# Reshaping a nanobody against a bacterial HPt domain

The target, a bacterial HPt domain-containing protein: MRPSEYRQIIRDHLKSAYLLSDEKIDALLPGFLETLRSHLEDLEHVLNGSDMKAMNRRAGHTIKGALLNLGLKDLAAIALAIEKSCLDRKGRAEHAILVGKLKAEIEKII

The starting binder, a 122-residue nanobody: EVQLLESGGGEVQPGGSLRLSCAASGSDIRFYLMSWYRQAPGKQREWVSTINVLGTTKYAESVKGRFTISRDNAKNTLYLQMSSLRAEDTAVYYCARDGGFITSNGEEPDYWGQGTLVTVKP

Predicted starting complex, target first:
Amino acid sequence: MRPSEYRQIIRDHLKSAYLLSDEKIDALLPGFLETLRSHLEDLEHVLNGSDMKAMNRRAGHTIKGALLNLGLKDLAAIALAIEKSCLDRKGRAEHAILVGKLKAEIEKII
Amino acid sequence: EVQLLESGGGEVQPGGSLRLSCAASGSDIRFYLMSWYRQAPGKQREWVSTINVLGTTKYAESVKGRFTISRDNAKNTLYLQMSSLRAEDTAVYYCARDGGFITSNGEEPDYWGQGTLVTVKP
């Protein structure tokens, strides 16, 4: 999906779901995107953590909530799959693939 | 990382007032749904008040009209102004951050403070 398409999905969602003006969205959107970047960074550190299961639940849940608040339902579905990963040896490889996919899409937005 | 540090608790007489503060670090609270919760001895933690990124506030019925949630974006600090305090307001009060911006993501907050004790004398 192109960067402009993501930005329009977010704007349309914020207008329809929360009745925000274009001016309010312009003022808030940079902060929302920086917060999303921060959540992605937390998610990227899960497999290096001492308590992977707890870190993954928190990081996955957090980024999923942020994506849903921005109207990015398809990306939130990827975050849900990450949150539900079992994190055994095979699950960690699948986790890394999903995080990489989510990262690639989010980088088109921020 | 994200830290939430409550302060301002203490002992007050019935009818008194307190202002609780929650200093945040590692996160800009302007861009999160922020809440106060409380836990009385022997009871489950209960929701008290919420402020979202738009400044919209909500209150539990038991505190409505007596408590005011607010924030100071320059200080990255959340407040709870409590007035007309009653014995049933005695509890440990917790500051909490949600992963969402405007509405909750449907589960528990993702970060909690350590709590600050408010005691309203009988």
């Amino acid at each position: 999906m192109r960067p402009s398409e993501y930005r329009q999905i977010i704007r349309d969602h914020l207008k329809s779901a929360y009745l925000l003006s274009d001016e309010k969205i312009d003022a808030l959107l940079p902060g929302f995107l920086e917060t999303l970047r921060s959540h992605l960074e937390d998610l990227e550190h899960v497999l290096n953590g001492s308590d992977m299961k707890a870190m993954n639940r928190r990081a996955g849940h957090t980024i999923k909530g942020a994506l849903l608040n921005l109207g990015l339902k398809d990306l939130a579905a990827i975050a849900l799959a990450i949150e539900k990963s079992c994190l055994d040896r095979k699950g960690r490889a699948e986790h890394a693939i999903l995080v990489g996919k989510l990262k690639a899409e989010i980088e088109k937005i921020i | 990382e994200v830290q939430l540090l409550e302060s301002g608790g203490g002992e007050v007489q019935p009818g008194g007032s307190l202002r609780l503060s929650c200093a945040a670090s590692g996160s800009d609270i302007r861009f999160y749904l922020m809440s106060w919760y409380r836990q009385a001895p022997g009871k489950q933690r209960e929701w008290v008040s919420t402020i979202n990124v738009l400044g919209t506030t909500k209150y539990a019925e038991s505190v409505k009209g007596r408590f005011t949630i607010s924030r100071d974006n320059a200080k990255n600090t959340l407040y709870l102004q409590m007035s007309s305090l009653r014995a049933e307001d005695t509890a440990v009060y917790y500051c909490a951050r949600d992963g969402g911006f405007i509405t909750s993501n449907g589960e528990e907050p993702d970060y909690w403070g350590q709590g600050t004790l408010v005691t309203v004398k009988p």

The site is mostly helical. The binder's CDR3 loop places F101 among target F32, T35, A66, N69 and L70, and I102 against target Y18, before running past target H61, T62 and R58. CDR1 meets target G31, F32, T35 and H39, while CDR2 reaches target L20 and F32.

Numbering is sequential along each chain and follows no antibody scheme. Residues belong to the binder unless marked as the target's. Each round modifies the incumbent, the best design so far. All structures and binding effects here are computed predictions, not measurements.

## Round 1: F101A/I102P

How does F101A/I102P alter recognition of the target?

Prediction: Recognition worsens sharply. The variant has no reliable pose. Alanine removes the ring that lies against target F32, A66 and L70, and proline lacks a backbone NH, which may cost position 102 its hydrogen bond to target N69. Either could be responsible.

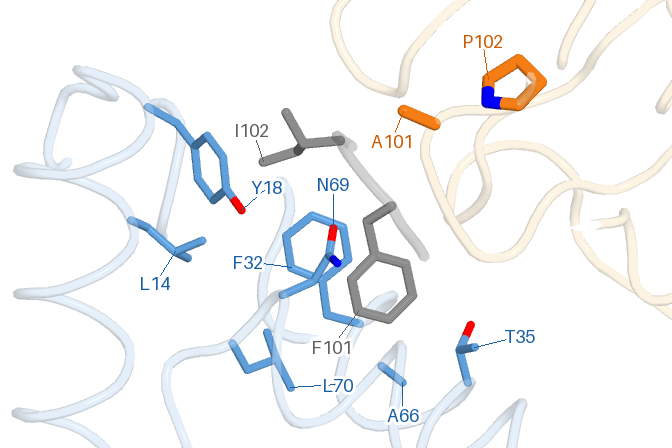
F101A/I102P laid onto the earlier pose, with old side chains gray, new ones orange and target residues, including Y18, F32 and N69, blue. Here and below, any dashes link polar atoms that lie close in one sampled model; only those that persist from model to model count as bonds in the text.

## Round 2: E107K

Is E107K positive, negative or null for affinity?

Prediction: Null, most likely. E107 packs and hydrogen-bonds with target H61 but sits near the like-charged target E83. Lysine only grazes that histidine, so relief from repulsion may offset the lost contact. The starting design stays.

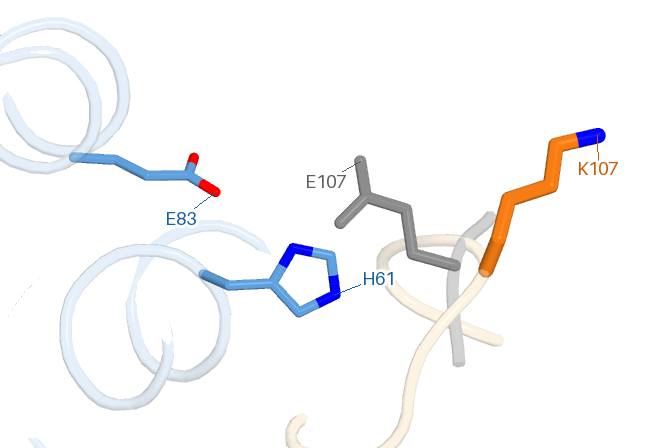
E107K beside target H61 and E83.

## Round 3: I102Y

Does I102Y make the binder stickier?

Prediction: No, less sticky. Isoleucine rests against target Y18, its backbone bonded to target N69. With tyrosine, no dependable pose emerges, so contacts cannot tell us whether the ring or its polar hydroxyl is the difficulty.

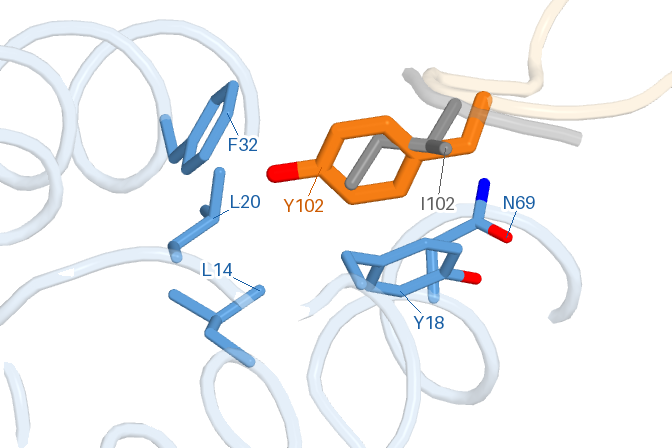
I102Y with target L14, Y18, L20, F32 and N69.

## Round 4: F31T/G100Y/E107N

What does F31T/G100Y/E107N do to recognition?

Prediction: Recognition worsens. The swaps remove a ring from target G31 and F32, replace the glutamate bonded to target H61, and add bulk where glycine skims target G65 and N69. Crowding at position 100 is plausible, but the pose is uncertain and no swap is isolated.

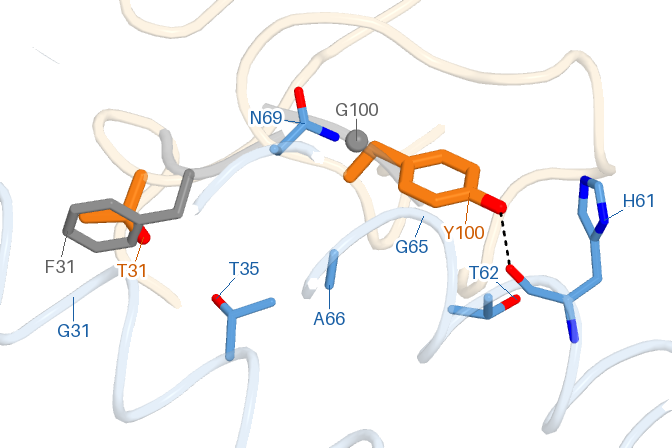
G100Y and F31T with target G31, T35, G65 and N69.

## Round 5: Y32F/G99E/F101L

For affinity, does Y32F/G99E/F101L rate as positive, negative or null?

Prediction: Negative, most likely. Y32 loses its hydroxyl near target T35 and H39, position 99 gains a charge near target T62 and A66, and leucine replaces the broad F101 ring. Without a trustworthy pose, the cause remains open.

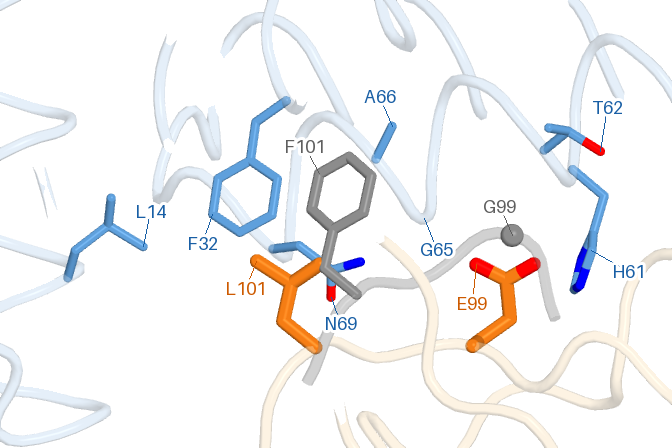
F101L and G99E with target F32, T62, A66 and N69.

## Round 6: F101L/I102N

Is the binder stickier with F101L/I102N?

Prediction: No, far less sticky. The variant cannot be placed with confidence. A smaller side chain by target F32 and a polar amide by target Y18 probably weaken the loop's hydrophobic packing.

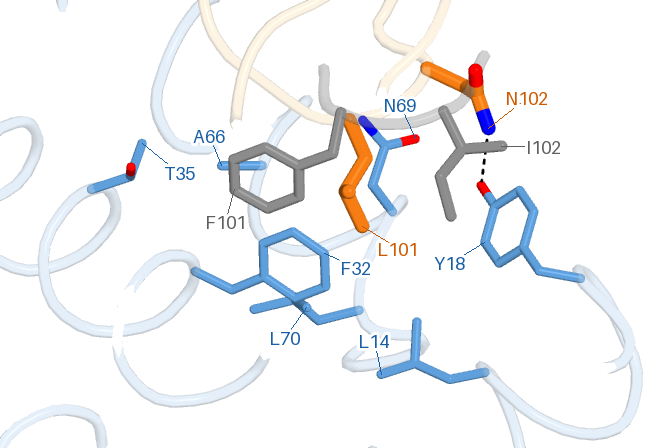
F101L/I102N with target Y18, F32, A66 and L70.

## Round 7: I102F/N105G

How does I102F/N105G change recognition?

Prediction: Recognition improves, and this becomes the incumbent. F102 keeps the contact with target Y18 and the backbone bond to target N69, and adds packing against target L14, F32 and N69. G105 largely gives up asparagine's contact with target G65.

The ring plausibly fills a hydrophobic patch more fully, although glycine's flexibility may also contribute. Tyrosine's result in round 3 suggests that this patch accommodates a hydroxyl poorly.

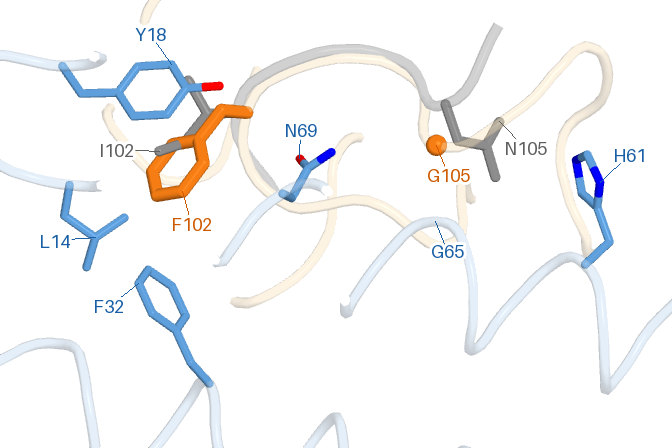
I102F/N105G with target L14, Y18, F32 and G65.

## Round 8: F101M/Y111W

Is the effect of F101M/Y111W on affinity positive, negative or null?

Prediction: Null, most likely. Methionine, flexible and nonpolar, keeps the packing against target F32, A66 and L70 and the backbone bond to target N69, but loses target T35. W111 leans on target R58, which the incumbent's tyrosine only brushes. The swaps may be individually neutral or may cancel, and neither is kept.

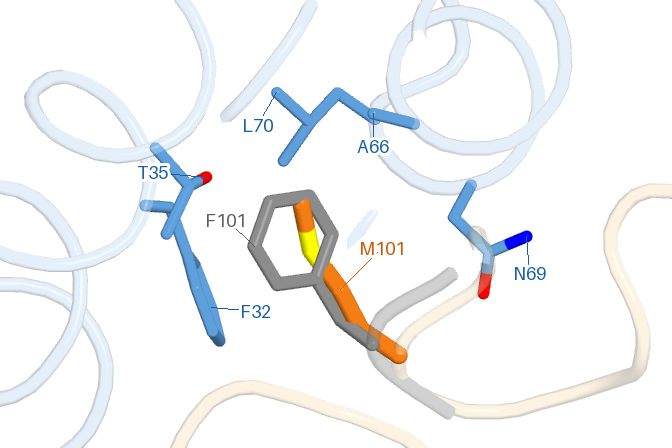
F101M among target F32, T35, A66, N69 and L70.

## Round 9: F31Y/K58N/T103E

Does F31Y/K58N/T103E give a stickier binder?

Prediction: Yes, stickier, and all three swaps carry forward. E103 retains threonine's backbone bond to target N69, and its longer side chain reaches target Y18 for packing and a hydrogen bond. Y31 keeps target G31 but loses target F32, and position 58 makes no lasting contact before or after.

Elsewhere, F102 gains target L20, Y111 settles against target R58, and the E108 backbone bonds to target H61. Glutamate is an appealing explanation, but it is not tested alone.

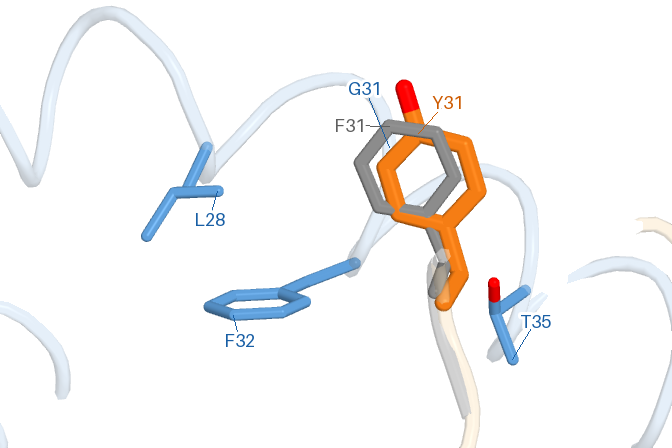
F31Y beside target L28, G31, F32 and T35.

## Round 10: G100N/G106H

How does recognition respond to G100N/G106H?

Prediction: Recognition worsens. Unlike glycine, N100 packs against target A66 and hydrogen-bonds to target H39 and the target T62 backbone. However, F101 loses its backbone bond to target N69, E103 lets go of target Y18, and H106 loses glycine's faint touch on target H61. New hydrogen bonds may not repay disturbance along the loop.

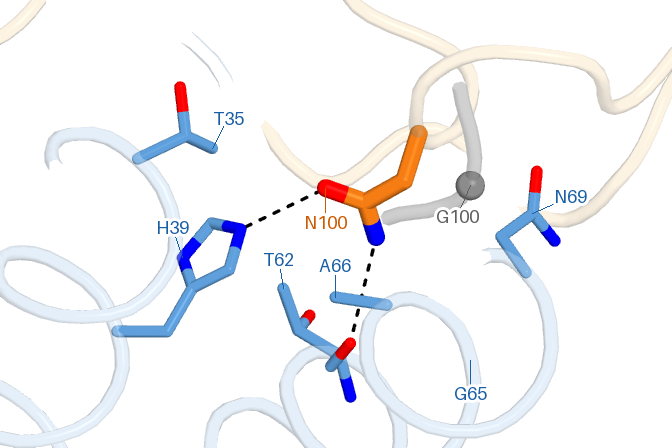
G100N with target H39, T62, A66 and N69.

## Round 11: G100L/F101N/F102S

Is G100L/F101N/F102S positive, negative or null for affinity?

Prediction: Strongly negative, most likely. No convincing pose remains. Smaller polar residues replace both rings around target F32, probably stripping away the main hydrophobic contact, while leucine adds bulk near target G65.

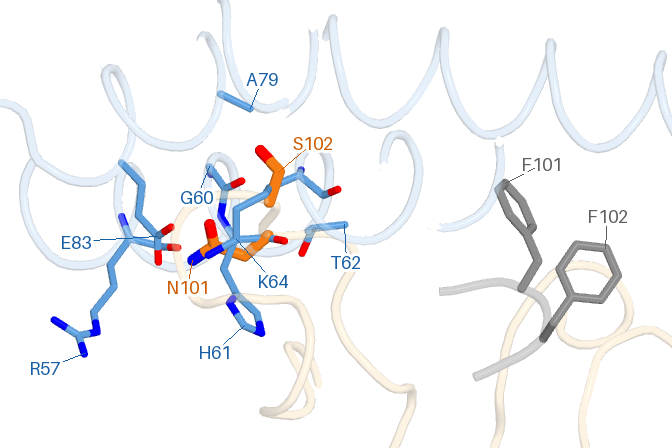
F102S and F101N laid onto the earlier pose, with target H61, T62, K64 and E83.

## Round 12: E107D

Does E107D make the binder stickier?

Prediction: No, less sticky. Both acids only skim target H61, so local contacts explain little. E103 does lose its packing against target Y18, hinting that the shorter side chain affects the loop farther away.

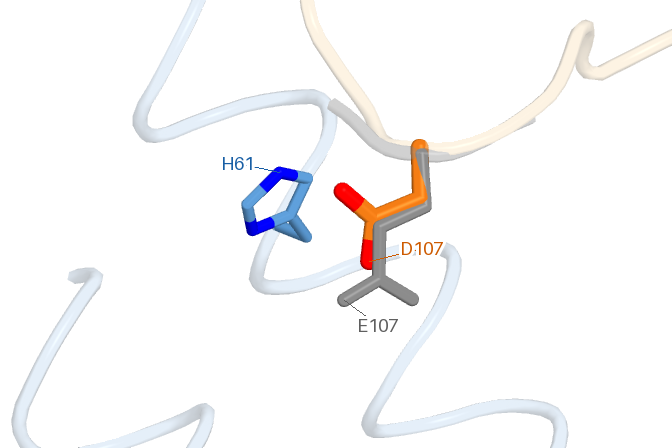
E107D near target H61, with the old binder laid onto the new pose.

## Round 13: Y31F/N58R/E108D

How does Y31F/N58R/E108D alter recognition?

Prediction: Recognition worsens. F31 regains target F32 and adds a backbone bond to target T35, while binder position 58 still has no steady partner. D108 loses the backbone bond to target H61, and E103 stops packing against target Y18. These CDR3 losses may outweigh the CDR1 gains.

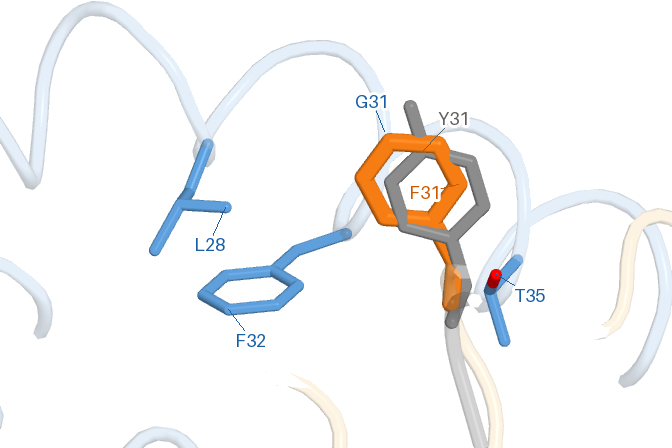
Y31F beside target G31, F32 and T35.

## Round 14: G99L/F101P

Does G99L/F101P rate as positive, negative or null for affinity?

Prediction: Strongly negative, most likely. L99 gains packing against target H61, but P101 abandons the ring's contacts and merely grazes target Y18 and N69. F102 and E103 both lose their backbone bonds to target N69, and E103 its bond to target Y18. The loop appears distorted, which added CDR1 contacts do not rescue.

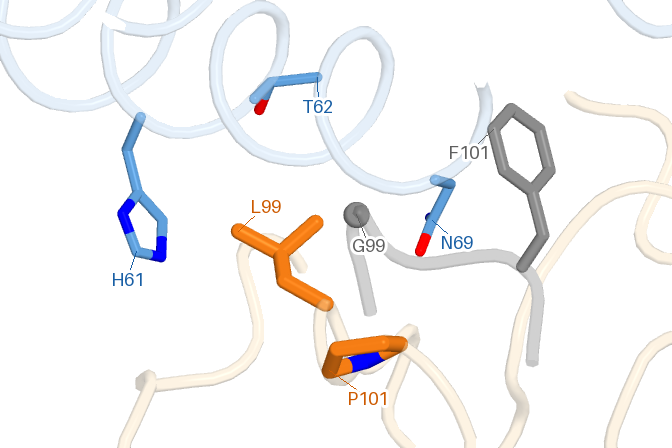
F101P and G99L with target H61, T62 and N69, the old binder laid onto the new pose.

## Round 15: G100A

Is the binder stickier with G100A?

Prediction: Yes, stickier, making this the incumbent. Glycine only skims target G65 and N69, whereas alanine packs against target A66. Y31 regains target F32 and Y32 bonds to target H39. F101 trades its backbone bond to target N69 for packing, E108 loses its bond to target H61, and D110 its packing on target T62.

Here a single swap earns the credit. A methyl group probably fills a small gap, since variants with larger residues here fare worse, though each carries other swaps.

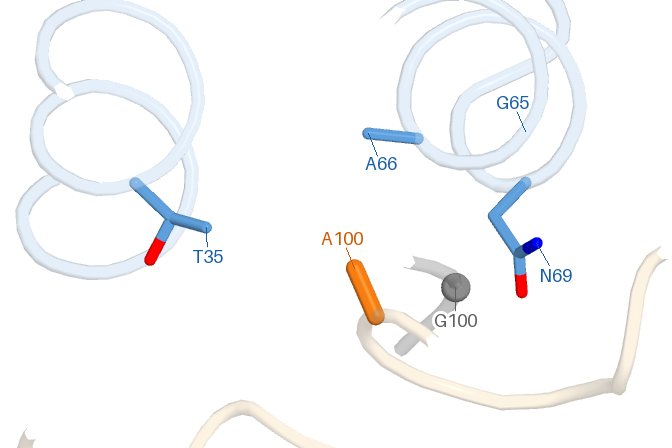
G100A with target T35, G65, A66 and N69.

## Round 16: F102S

What does F102S do to recognition?

Prediction: Recognition worsens sharply. Small, polar serine cannot span target L14, Y18, L20 and F32 as phenylalanine does, and the pose becomes unreliable. This lone swap argues that F102 is an anchor.

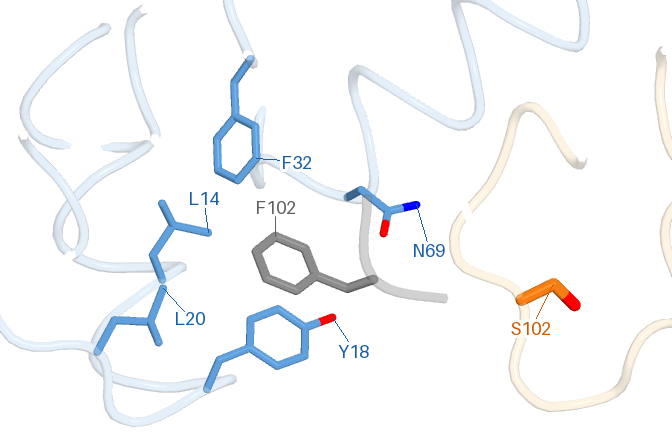
F102S laid onto the earlier pose, with target L14, Y18, L20 and F32.

## Round 17: Y31L/Y32T/E107L

For affinity, is Y31L/Y32T/E107L positive, negative or null?

Prediction: Strongly negative, most likely. The swaps remove the CDR1 rings covering target G31, F32, T35 and H39, along with the glutamate against target H61. Lost aromatic coverage is a reasonable suspect, but no settled pose is available to confirm it.

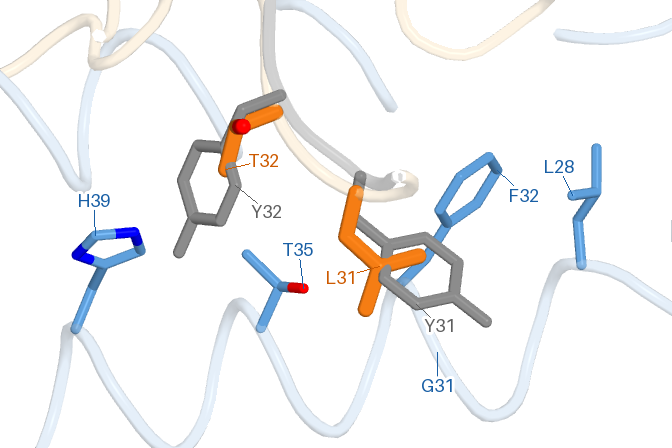
Y31L and Y32T laid onto the earlier pose, with target G31, F32, T35 and H39.

## Round 18: F101G/F102L

Does F101G/F102L give a stickier binder?

Prediction: No, far less sticky. G101 retains only a glancing contact with target N69. L102 holds target Y18 and F32 but loses target L14, L20 and N69. A100 also leaves target A66, and D110 stops packing against target R58. The smaller residues probably leave the site underfilled.

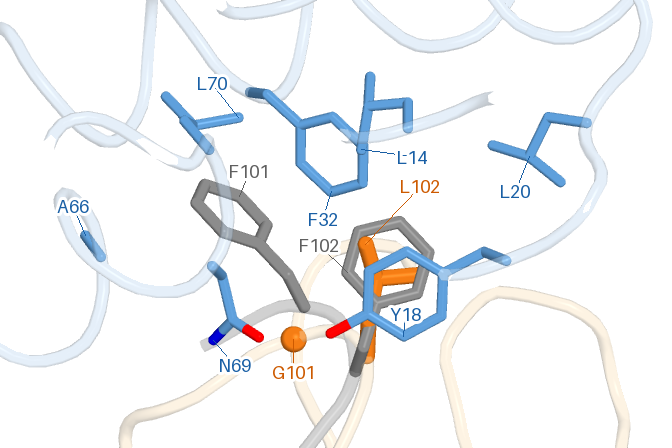
F101G/F102L with target L14, Y18, F32, A66 and L70.

## Round 19: L54V

How does L54V change recognition?

Prediction: Recognition is essentially unchanged. Leucine packs against target L20, whereas the shorter valine just brushes target L20, K24 and L28. F102 also loses its packing on target N69. This CDR2 contact seems to contribute little, and the incumbent stays.

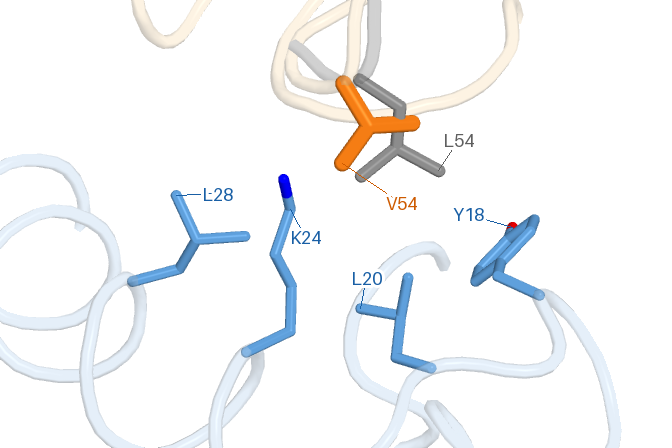
L54V near target L20, K24 and L28.

## The resulting design

The best design comes from round 15 and carries F31Y/K58N/G100A/I102F/T103E/N105G. It is predicted to bind far better than the start, with a confidently modelled interface.

Its sequence: EVQLLESGGGEVQPGGSLRLSCAASGSDIRYYLMSWYRQAPGKQREWVSTINVLGTTNYAESVKGRFTISRDNAKNTLYLQMSSLRAEDTAVYYCARDGAFFESGGEEPDYWGQGTLVTVKP

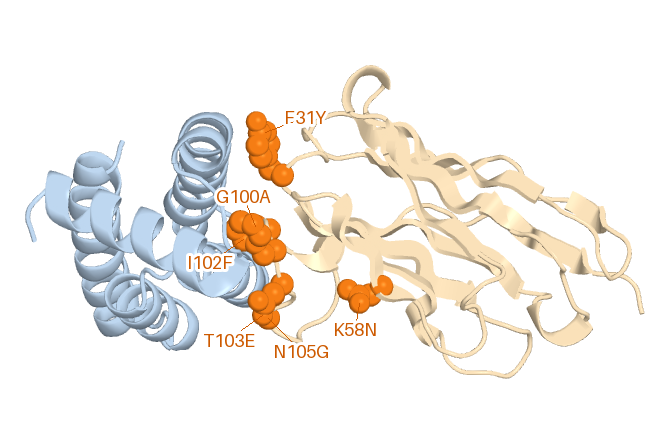
The final complex, with the target pale blue, the binder pale orange and side chains that differ from the start as orange spheres.

## What this target wants

The predictions favor an interface built on binder positions 100 to 103. Position 100 suits a small methyl group against target A66. Position 101 wants a large nonpolar side chain against target F32, A66 and L70: phenylalanine, or possibly methionine, which is tolerated alongside Y111W. Position 102 does best with phenylalanine across target L14, Y18, L20 and F32. Glutamate at 103 plausibly helps by engaging target Y18, while backbone bonds from 102 and 103 hold target N69.

Around this core, the predictions favor keeping aromatic residues at 31 and 32. Position 54 tolerates valine, and 107 tolerates lysine in the starting design, although aspartate there sets back a later one. They disfavor small, polar or proline replacements at 101 and 102, and tyrosine at 102. They also caution against enlarging G99 or going beyond alanine at 100, though that evidence comes only from combined swaps.